# Shaping a minibinder against a SnoaL-like protein

The target was a SnoaL-like domain-containing protein from Actinomycetes.

Target sequence: MHMETVDRFRTAVEGRDADALGPLFAPEPRFFSPVKFAPFEGRAMVLGVFRVLLRRVFDDFRYVGELHGTAETEAGAAADSHLLIFRAVVGGKRIHGIDLIQLDDDGLIAEFTVMVRPLSAVTAIGEAVHAGLVAEALLPSGT

Starting minibinder: SAREARLEAARELEEKFEEYRESKERNADQGGYTPETLRLFGEWIDAMSNFMKKNIEYLESQQ

The predicted pose of the binder on its target:
Amino acid sequence: MHMETVDRFRTAVEGRDADALGPLFAPEPRFFSPVKFAPFEGRAMVLGVFRVLLRRVFDDFRYVGELHGTAETEAGAAADSHLLIFRAVVGGKRIHGIDLIQLDDDGLIAEFTVMVRPLSAVTAIGEAVHAGLVAEALLPSGT
Amino acid sequence: SAREARLEAARELEEKFEEYRESKERNADQGGYTPETLRLFGEWIDAMSNFMKKNIEYLESQQ
Repeated sequence: MHMETVDRFRTAVEGRDADALGPLFAPEPRFFSPVKFAPFEGRAMVLGVFRVLLRRVFDDFRYVGELHGTAETEAGAAADSHLLIFRAVVGGKRIHGIDLIQLDDDGLIAEFTVMVRPLSAVTAIGEAVHAGLVAEALLPSGT
Repeated sequence: SAREARLEAARELEEKFEEYRESKERNADQGGYTPETLRLFGEWIDAMSNFMKKNIEYLESQQ
């Protein structure tokens, strides 16, 4: 049972504490976003995505439930799997979301899948992430 | 250089975002999600992913 990892994940997200997320991820994590099929891969990339998501994307974010069990990862392995159900606002739009967290044998997050509805939520999330990347990493002369 | 690659990726990202936004606005009376707009959405997301990759490479080159 690796419920500690998921509890720590929830606490880090509620506190918008991206630095607390680093120890929770496997060495080669994969993040499956709602915006494209291919995952973001690797610790640096995945943690970078979370830094943006936690700081600028969601308003009124709250977890409203959890389900757990065993489910096959995208890679085909049976994994200790947790679904965290959330509500939020993005770009002024109310959204429903699910975080699927799948753990490796060491209890670390190996695959993370986000699913959201409706379609306008998917595009609003992309727009908010884009704005965050621009604000954080910007070329001062990008005009 | 890693710095130049990051700047180029950022310019491409802005260009792809503008193309997506313009298509979405042009088609707003149809809900804004035509096949063309969704294709441009995908291209924009690919540019975003590429920028994030170049940004990581740039930051690593500063160490």

All structures and binding outcomes here were computed rather than measured.

## The helix faces against target His130, Met45 and Glu127

The predicted outcome for binder leucine 13 to phenylalanine, with the starting design as the running best, was a wash. The ring kept leucine's contact with target His130 and also reached Leu133, but the replacement was not kept.

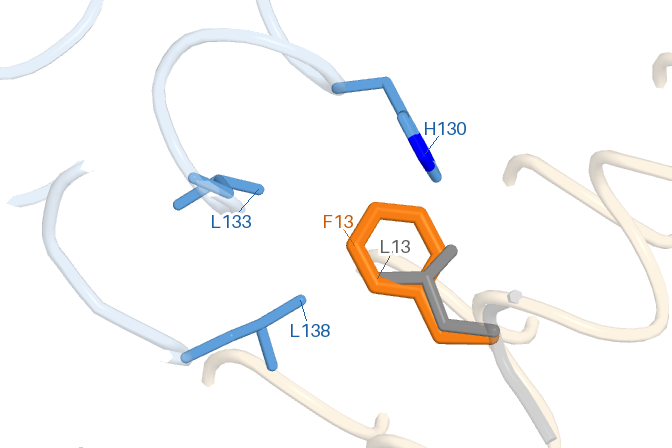
Leucine 13 to phenylalanine beside target His130, Leu133 and Leu138, with the old side chain gray, the new one orange and the target's residues blue. Each close-up shows one of several predicted models, with close polar atoms joined by dashes; a bond that most other predictions lack is treated as absent in the text.

With methionine 52 to asparagine, the modelled complex was less stable. Methionine had rested against target Met45, Val49 and Leu133, while asparagine reached only Met45. A short, polar side chain probably suited this greasy patch poorly.

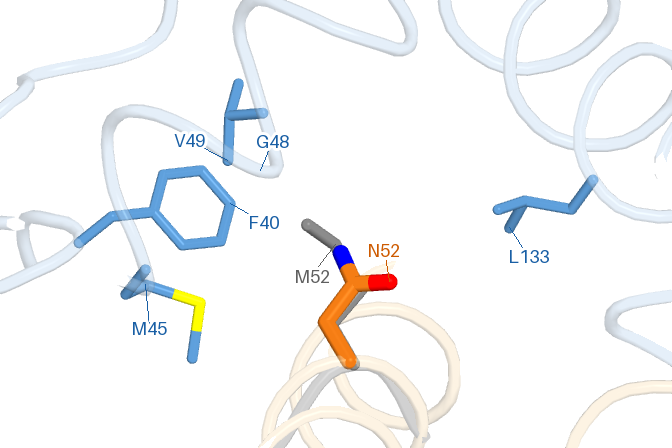
Methionine 52 to asparagine among target Phe40, Met45, Gly48, Val49 and Leu133.

The verdict on tyrosine 20 to lysine was sharply reduced predicted binding. Tyrosine had both lain against target Glu127 and hydrogen-bonded to it, and the variant could not be placed reliably. An opposite charge was apparently no substitute for the ring and its hydroxyl.

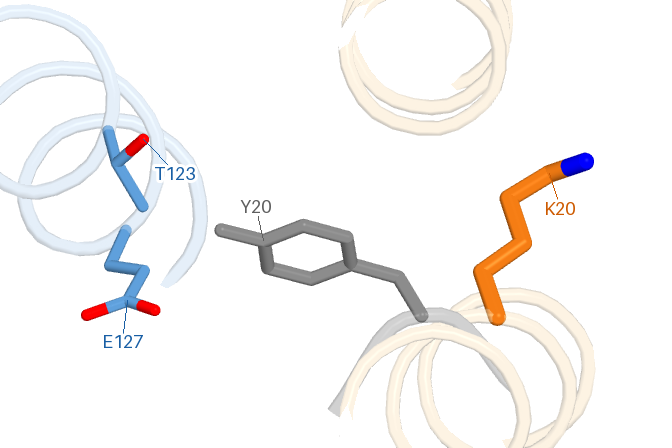
Tyrosine 20 to lysine near target Thr123 and Glu127.

Tyrosine 20 to glutamine was a large predicted loss against the running best, again with no dependable binding arrangement. Glutamine can form hydrogen bonds, so tyrosine's reach or flat surface probably mattered too.

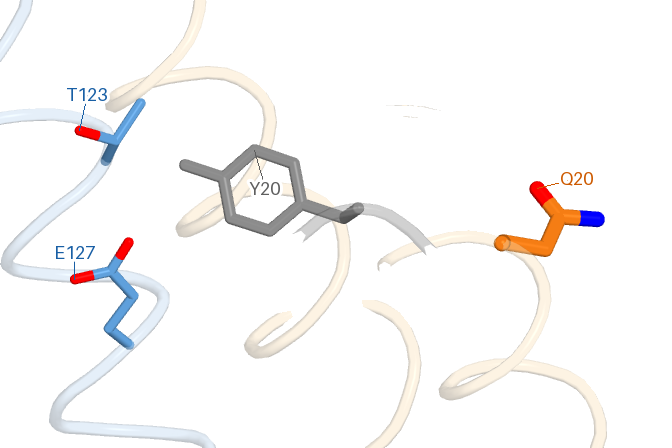
Tyrosine 20 to glutamine, overlaid on the earlier pose, near target Thr123 and Glu127.

When the binder acquired arginine 6 to tryptophan, tyrosine 20 to threonine and tryptophan 44 to tyrosine, the predicted complex was far less stable and its geometry uncertain. Arg6 had only grazed the target, whereas Trp44 had covered target Gly126, Glu127 and His130. Losing Tyr20 might have been enough, but the effects could not be separated.

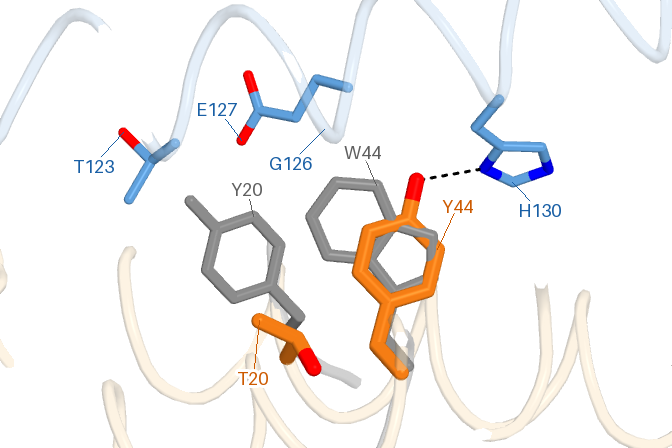
Tryptophan 44 to tyrosine and tyrosine 20 to threonine beside target Thr123, Gly126, Glu127 and His130.

For methionine 52 to leucine, the verdict was essentially unchanged predicted binding. Leucine held on to target Met45 and Leu133 and traded Val49 for Phe40, suggesting that hydrophobic character mattered more here than exact shape. The starting design remained the running best.

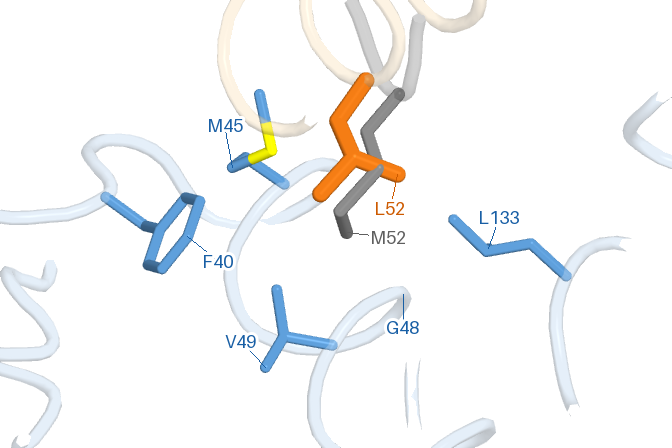
Methionine 52 to leucine among target Phe40, Met45, Gly48, Val49 and Leu133.

## Toward the target's C-terminal tail

The computed outcome for asparagine 55 to arginine was a gain, and this variant became the running best. Asparagine had made no lasting contact, while the longer arginine reached target Leu138. Elsewhere, binder Tyr33 picked up target Ser120 and binder Phe41 picked up target Val122, although binder Met48 lost target Leu133. The benefit may therefore have included a small shift in seating.

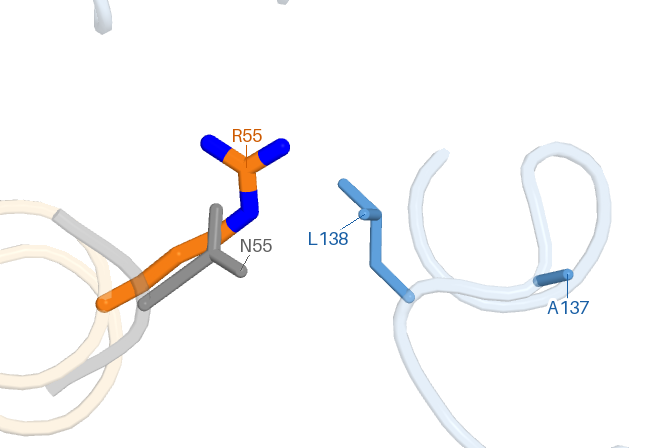
Asparagine 55 to arginine beside target Ala137 and Leu138.

With alanine 10 to glutamate, leucine 13 to isoleucine and lysine 24 to isoleucine, the modelled complex was much less stable and had no trustworthy arrangement. Ala10 had brushed target Leu139, Leu13 had met target His130 and Leu139, and Lys24 had formed a salt bridge with target Glu127. Removing that bridge or putting a charge near leucine could each have hurt.

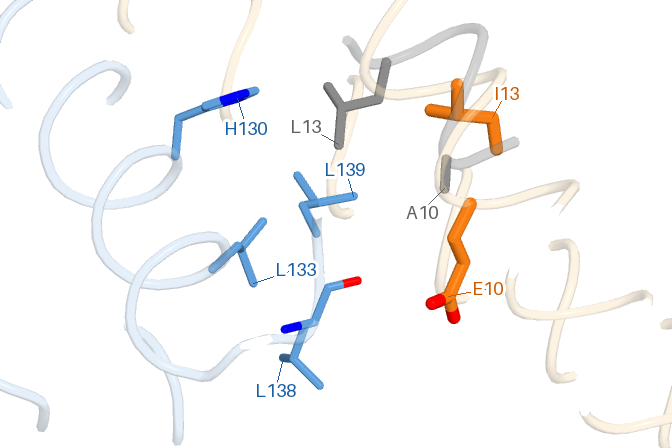
Leucine 13 to isoleucine and alanine 10 to glutamate, overlaid on the earlier pose, near target His130, Leu133, Leu138 and Leu139.

The verdict on glutamate 18 to histidine was reduced predicted binding. Glutamate had only skimmed target Thr143 and histidine found no steady partner, which explained little. Further away, binder Met48 regained target Leu133, but binder Tyr33 lost target Ser120 and, perhaps more importantly, binder Tyr20 let go of target Glu127.

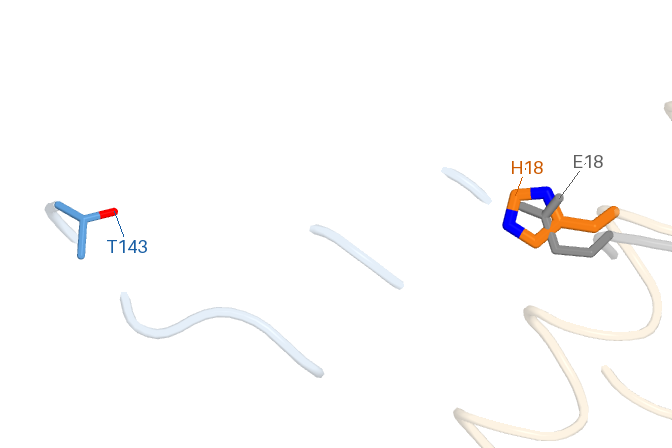
Glutamate 18 to histidine near target Thr143.

## Along the target helix from Leu119 to Ala137

Against the running best, tryptophan 44 to phenylalanine was a predicted gain and was carried forward. The smaller ring stayed on target Gly126 and His130, giving up the Glu127 contact and a hydrogen bond to His130. Binder Glu14 now hydrogen-bonded to that histidine, while binder Phe41 and Met48 reached target Gly126 and Leu133, respectively. Less bulk may have let these neighbors settle closer.

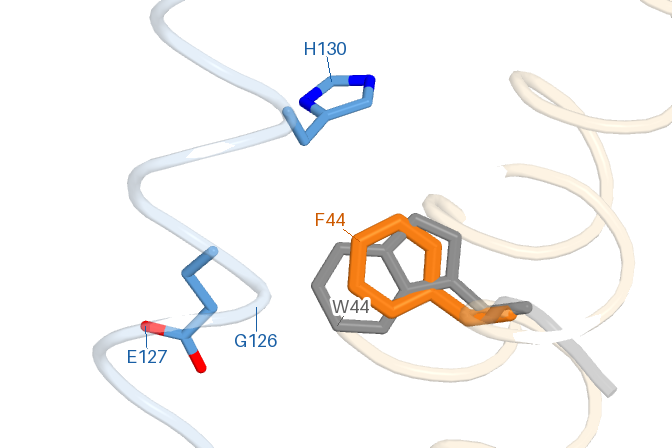
Tryptophan 44 to phenylalanine against target Gly126, Glu127 and His130.

After glutamate 15 to lysine, the computed complex was about as stable as before. Neither side chain engaged the target consistently, which probably explained the indifference to charge. Glu15 stayed.

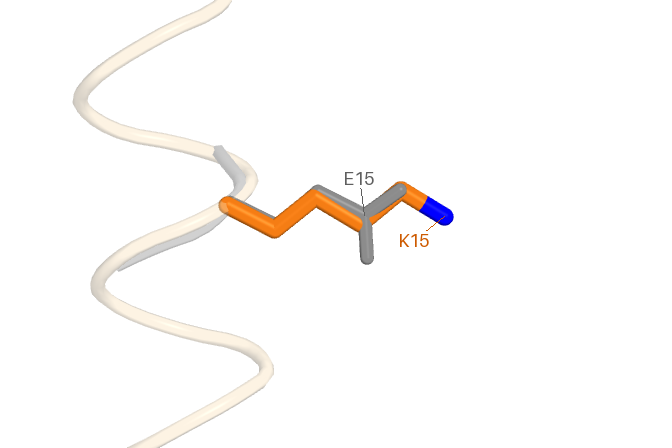
Glutamate 15 to lysine, with no target residue close enough to draw.

For phenylalanine 41 to threonine, the verdict was greatly reduced predicted binding. The ring had nestled among target Val35, Val122, Thr123 and Gly126, whereas threonine scarcely reached Thr123 and probably left a gap. Changes elsewhere, including a new salt bridge from binder Asp46 to target Lys36, did not compensate.

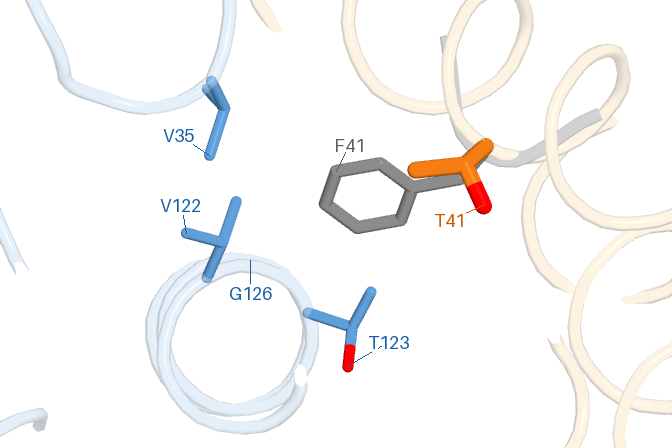
Phenylalanine 41 to threonine among target Val35, Val122, Thr123 and Gly126.

The predicted outcome for alanine 10 to phenylalanine, leucine 13 to phenylalanine and tyrosine 33 to leucine together was a gain, and all three joined the running best. Phe10 lay against target Val134 and Ala137, Phe13 kept target His130 while exchanging Leu139 for Leu133, and Leu33 retained target Leu119 and Thr123 but not Ser120. Binder Met52 gained target Leu133, while binder Phe51 and Arg55 came off target Leu138. Broader hydrophobic coverage of the helix may have helped, but no single replacement could be credited.

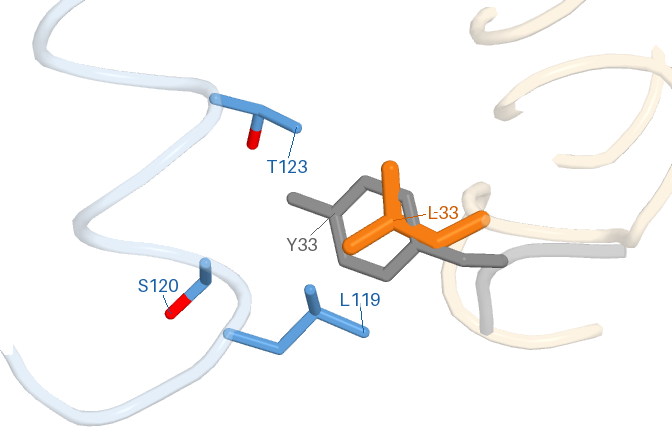
Tyrosine 33 to leucine beside target Leu119, Ser120 and Thr123.

With tyrosine 20 to asparagine, the complex was predicted to be far less stable, and no convincing fit emerged. Asparagine was probably too short to reproduce tyrosine's packing and hydrogen bond with target Glu127.

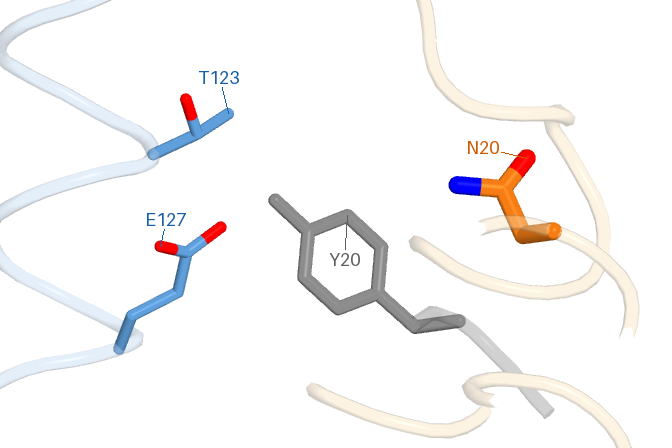
Tyrosine 20 to asparagine, overlaid on the earlier pose, near target Thr123 and Glu127.

## The target's loops and the neighboring helix

The verdict on arginine 6 to asparagine was little change in predicted binding, so Arg6 stayed. Arginine had hydrogen-bonded to the backbone of target Gly142 and Thr143, while asparagine made no persistent contact. Bonds to a presumably mobile chain end may have been worth little.

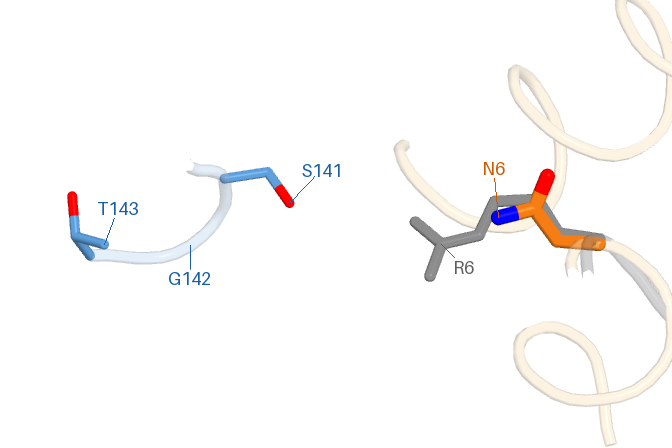
Arginine 6 to asparagine near target Ser141, Gly142 and Thr143.

Serine 49 to alanine was a computed wash and was not kept. Serine had lightly touched target Lys36, Phe40 and Met45, and alanine sat more firmly on Phe40. Either small side chain seemed to fit.

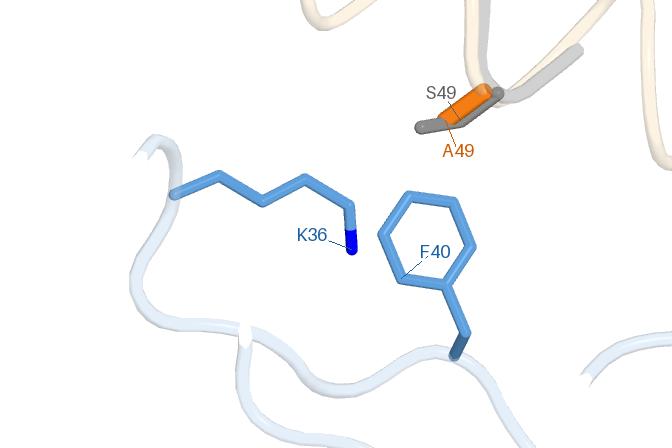
Serine 49 to alanine beside target Lys36 and Phe40.

Once the binder acquired leucine 7 to isoleucine, phenylalanine 10 to histidine and tyrosine 20 to glutamine, the modelled complex was far less stable, with no reliable placement. Leu7 had lacked a regular partner, but Phe10 had covered target Val134 and Ala137, and Tyr20 had held target Glu127. Glutamine 20 was the leading suspect, having been damaging alone in the starting design.

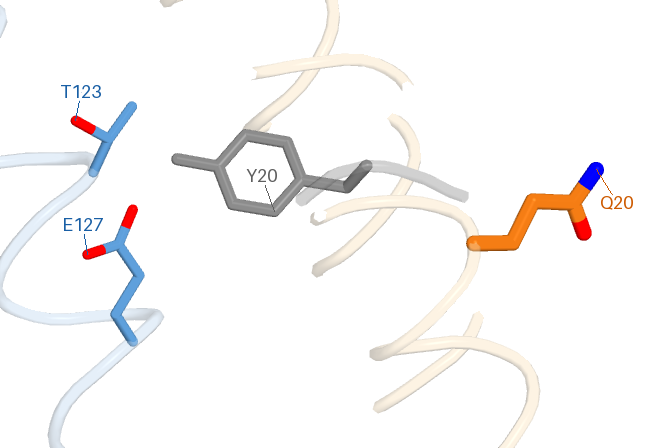
Tyrosine 20 to glutamine, overlaid on the earlier pose, beside target Thr123 and Glu127.

The verdict on arginine 6 to alanine, phenylalanine 17 to arginine and phenylalanine 51 to tryptophan was much weaker predicted binding. Ala6 lost the target's tail, Arg17 still met target His130, and Trp51 pressed on target Leu133 and Ala137, where phenylalanine had only grazed Leu133. Binder Phe10 lost target Ala137. A partly buried charge or crowding by tryptophan was plausible, but the contacts did not settle the cause.

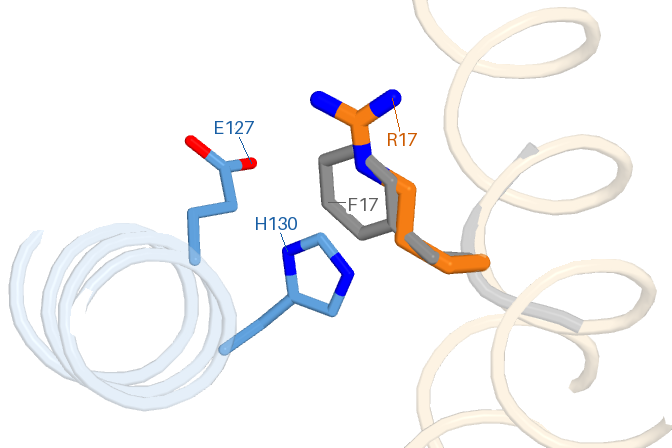
Phenylalanine 17 to arginine beside target Glu127 and His130.

## The whole interface

The best design overall carried alanine 10 to phenylalanine, leucine 13 to phenylalanine, tyrosine 33 to leucine, tryptophan 44 to phenylalanine and asparagine 55 to arginine. Its predicted binding was far better than the starting design's, and its interface was modelled with confidence.

Final sequence: SAREARLEAFREFEEKFEEYRESKERNADQGGLTPETLRLFGEFIDAMSNFMKKRIEYLESQQ

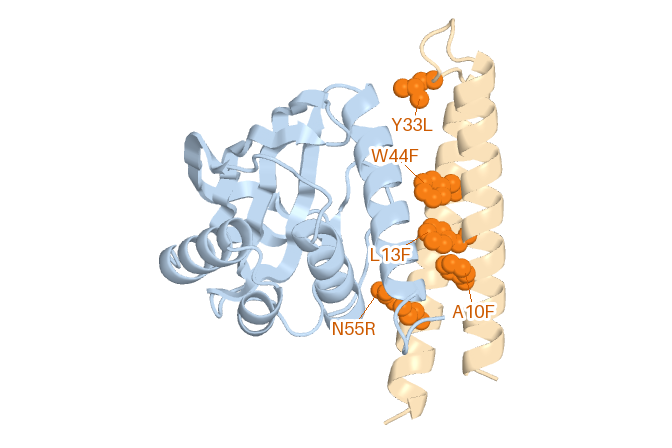
The final complex, with the target pale blue, the binder pale orange and side chains that differ from the start as orange spheres.

The predictions most clearly favored two aromatic anchors on the binder: Tyr20, offering a ring and a hydrogen bond to target Glu127, and Phe41, filling the space by target Val35 and Val122. Binder Lys24 added a salt bridge to Glu127 and binder Phe17 leaned on target His130, though neither was tested alone. At binder position 44, phenylalanine was preferred to tryptophan, and position 52 called for a hydrophobic residue such as methionine or leucine.

At the edges, the predictions favored binder Arg55, which ended up in a salt bridge with target Glu136, and the hydrophobic binder residues Phe10, Phe13 and Leu33 as a group. Binder positions 6, 15 and 49 tolerated the single replacements tried. The choices they disfavored were replacing Tyr20, putting small polar residues at 41 or 52, and histidine at 18, which coincided with Tyr20 losing its grip on the target.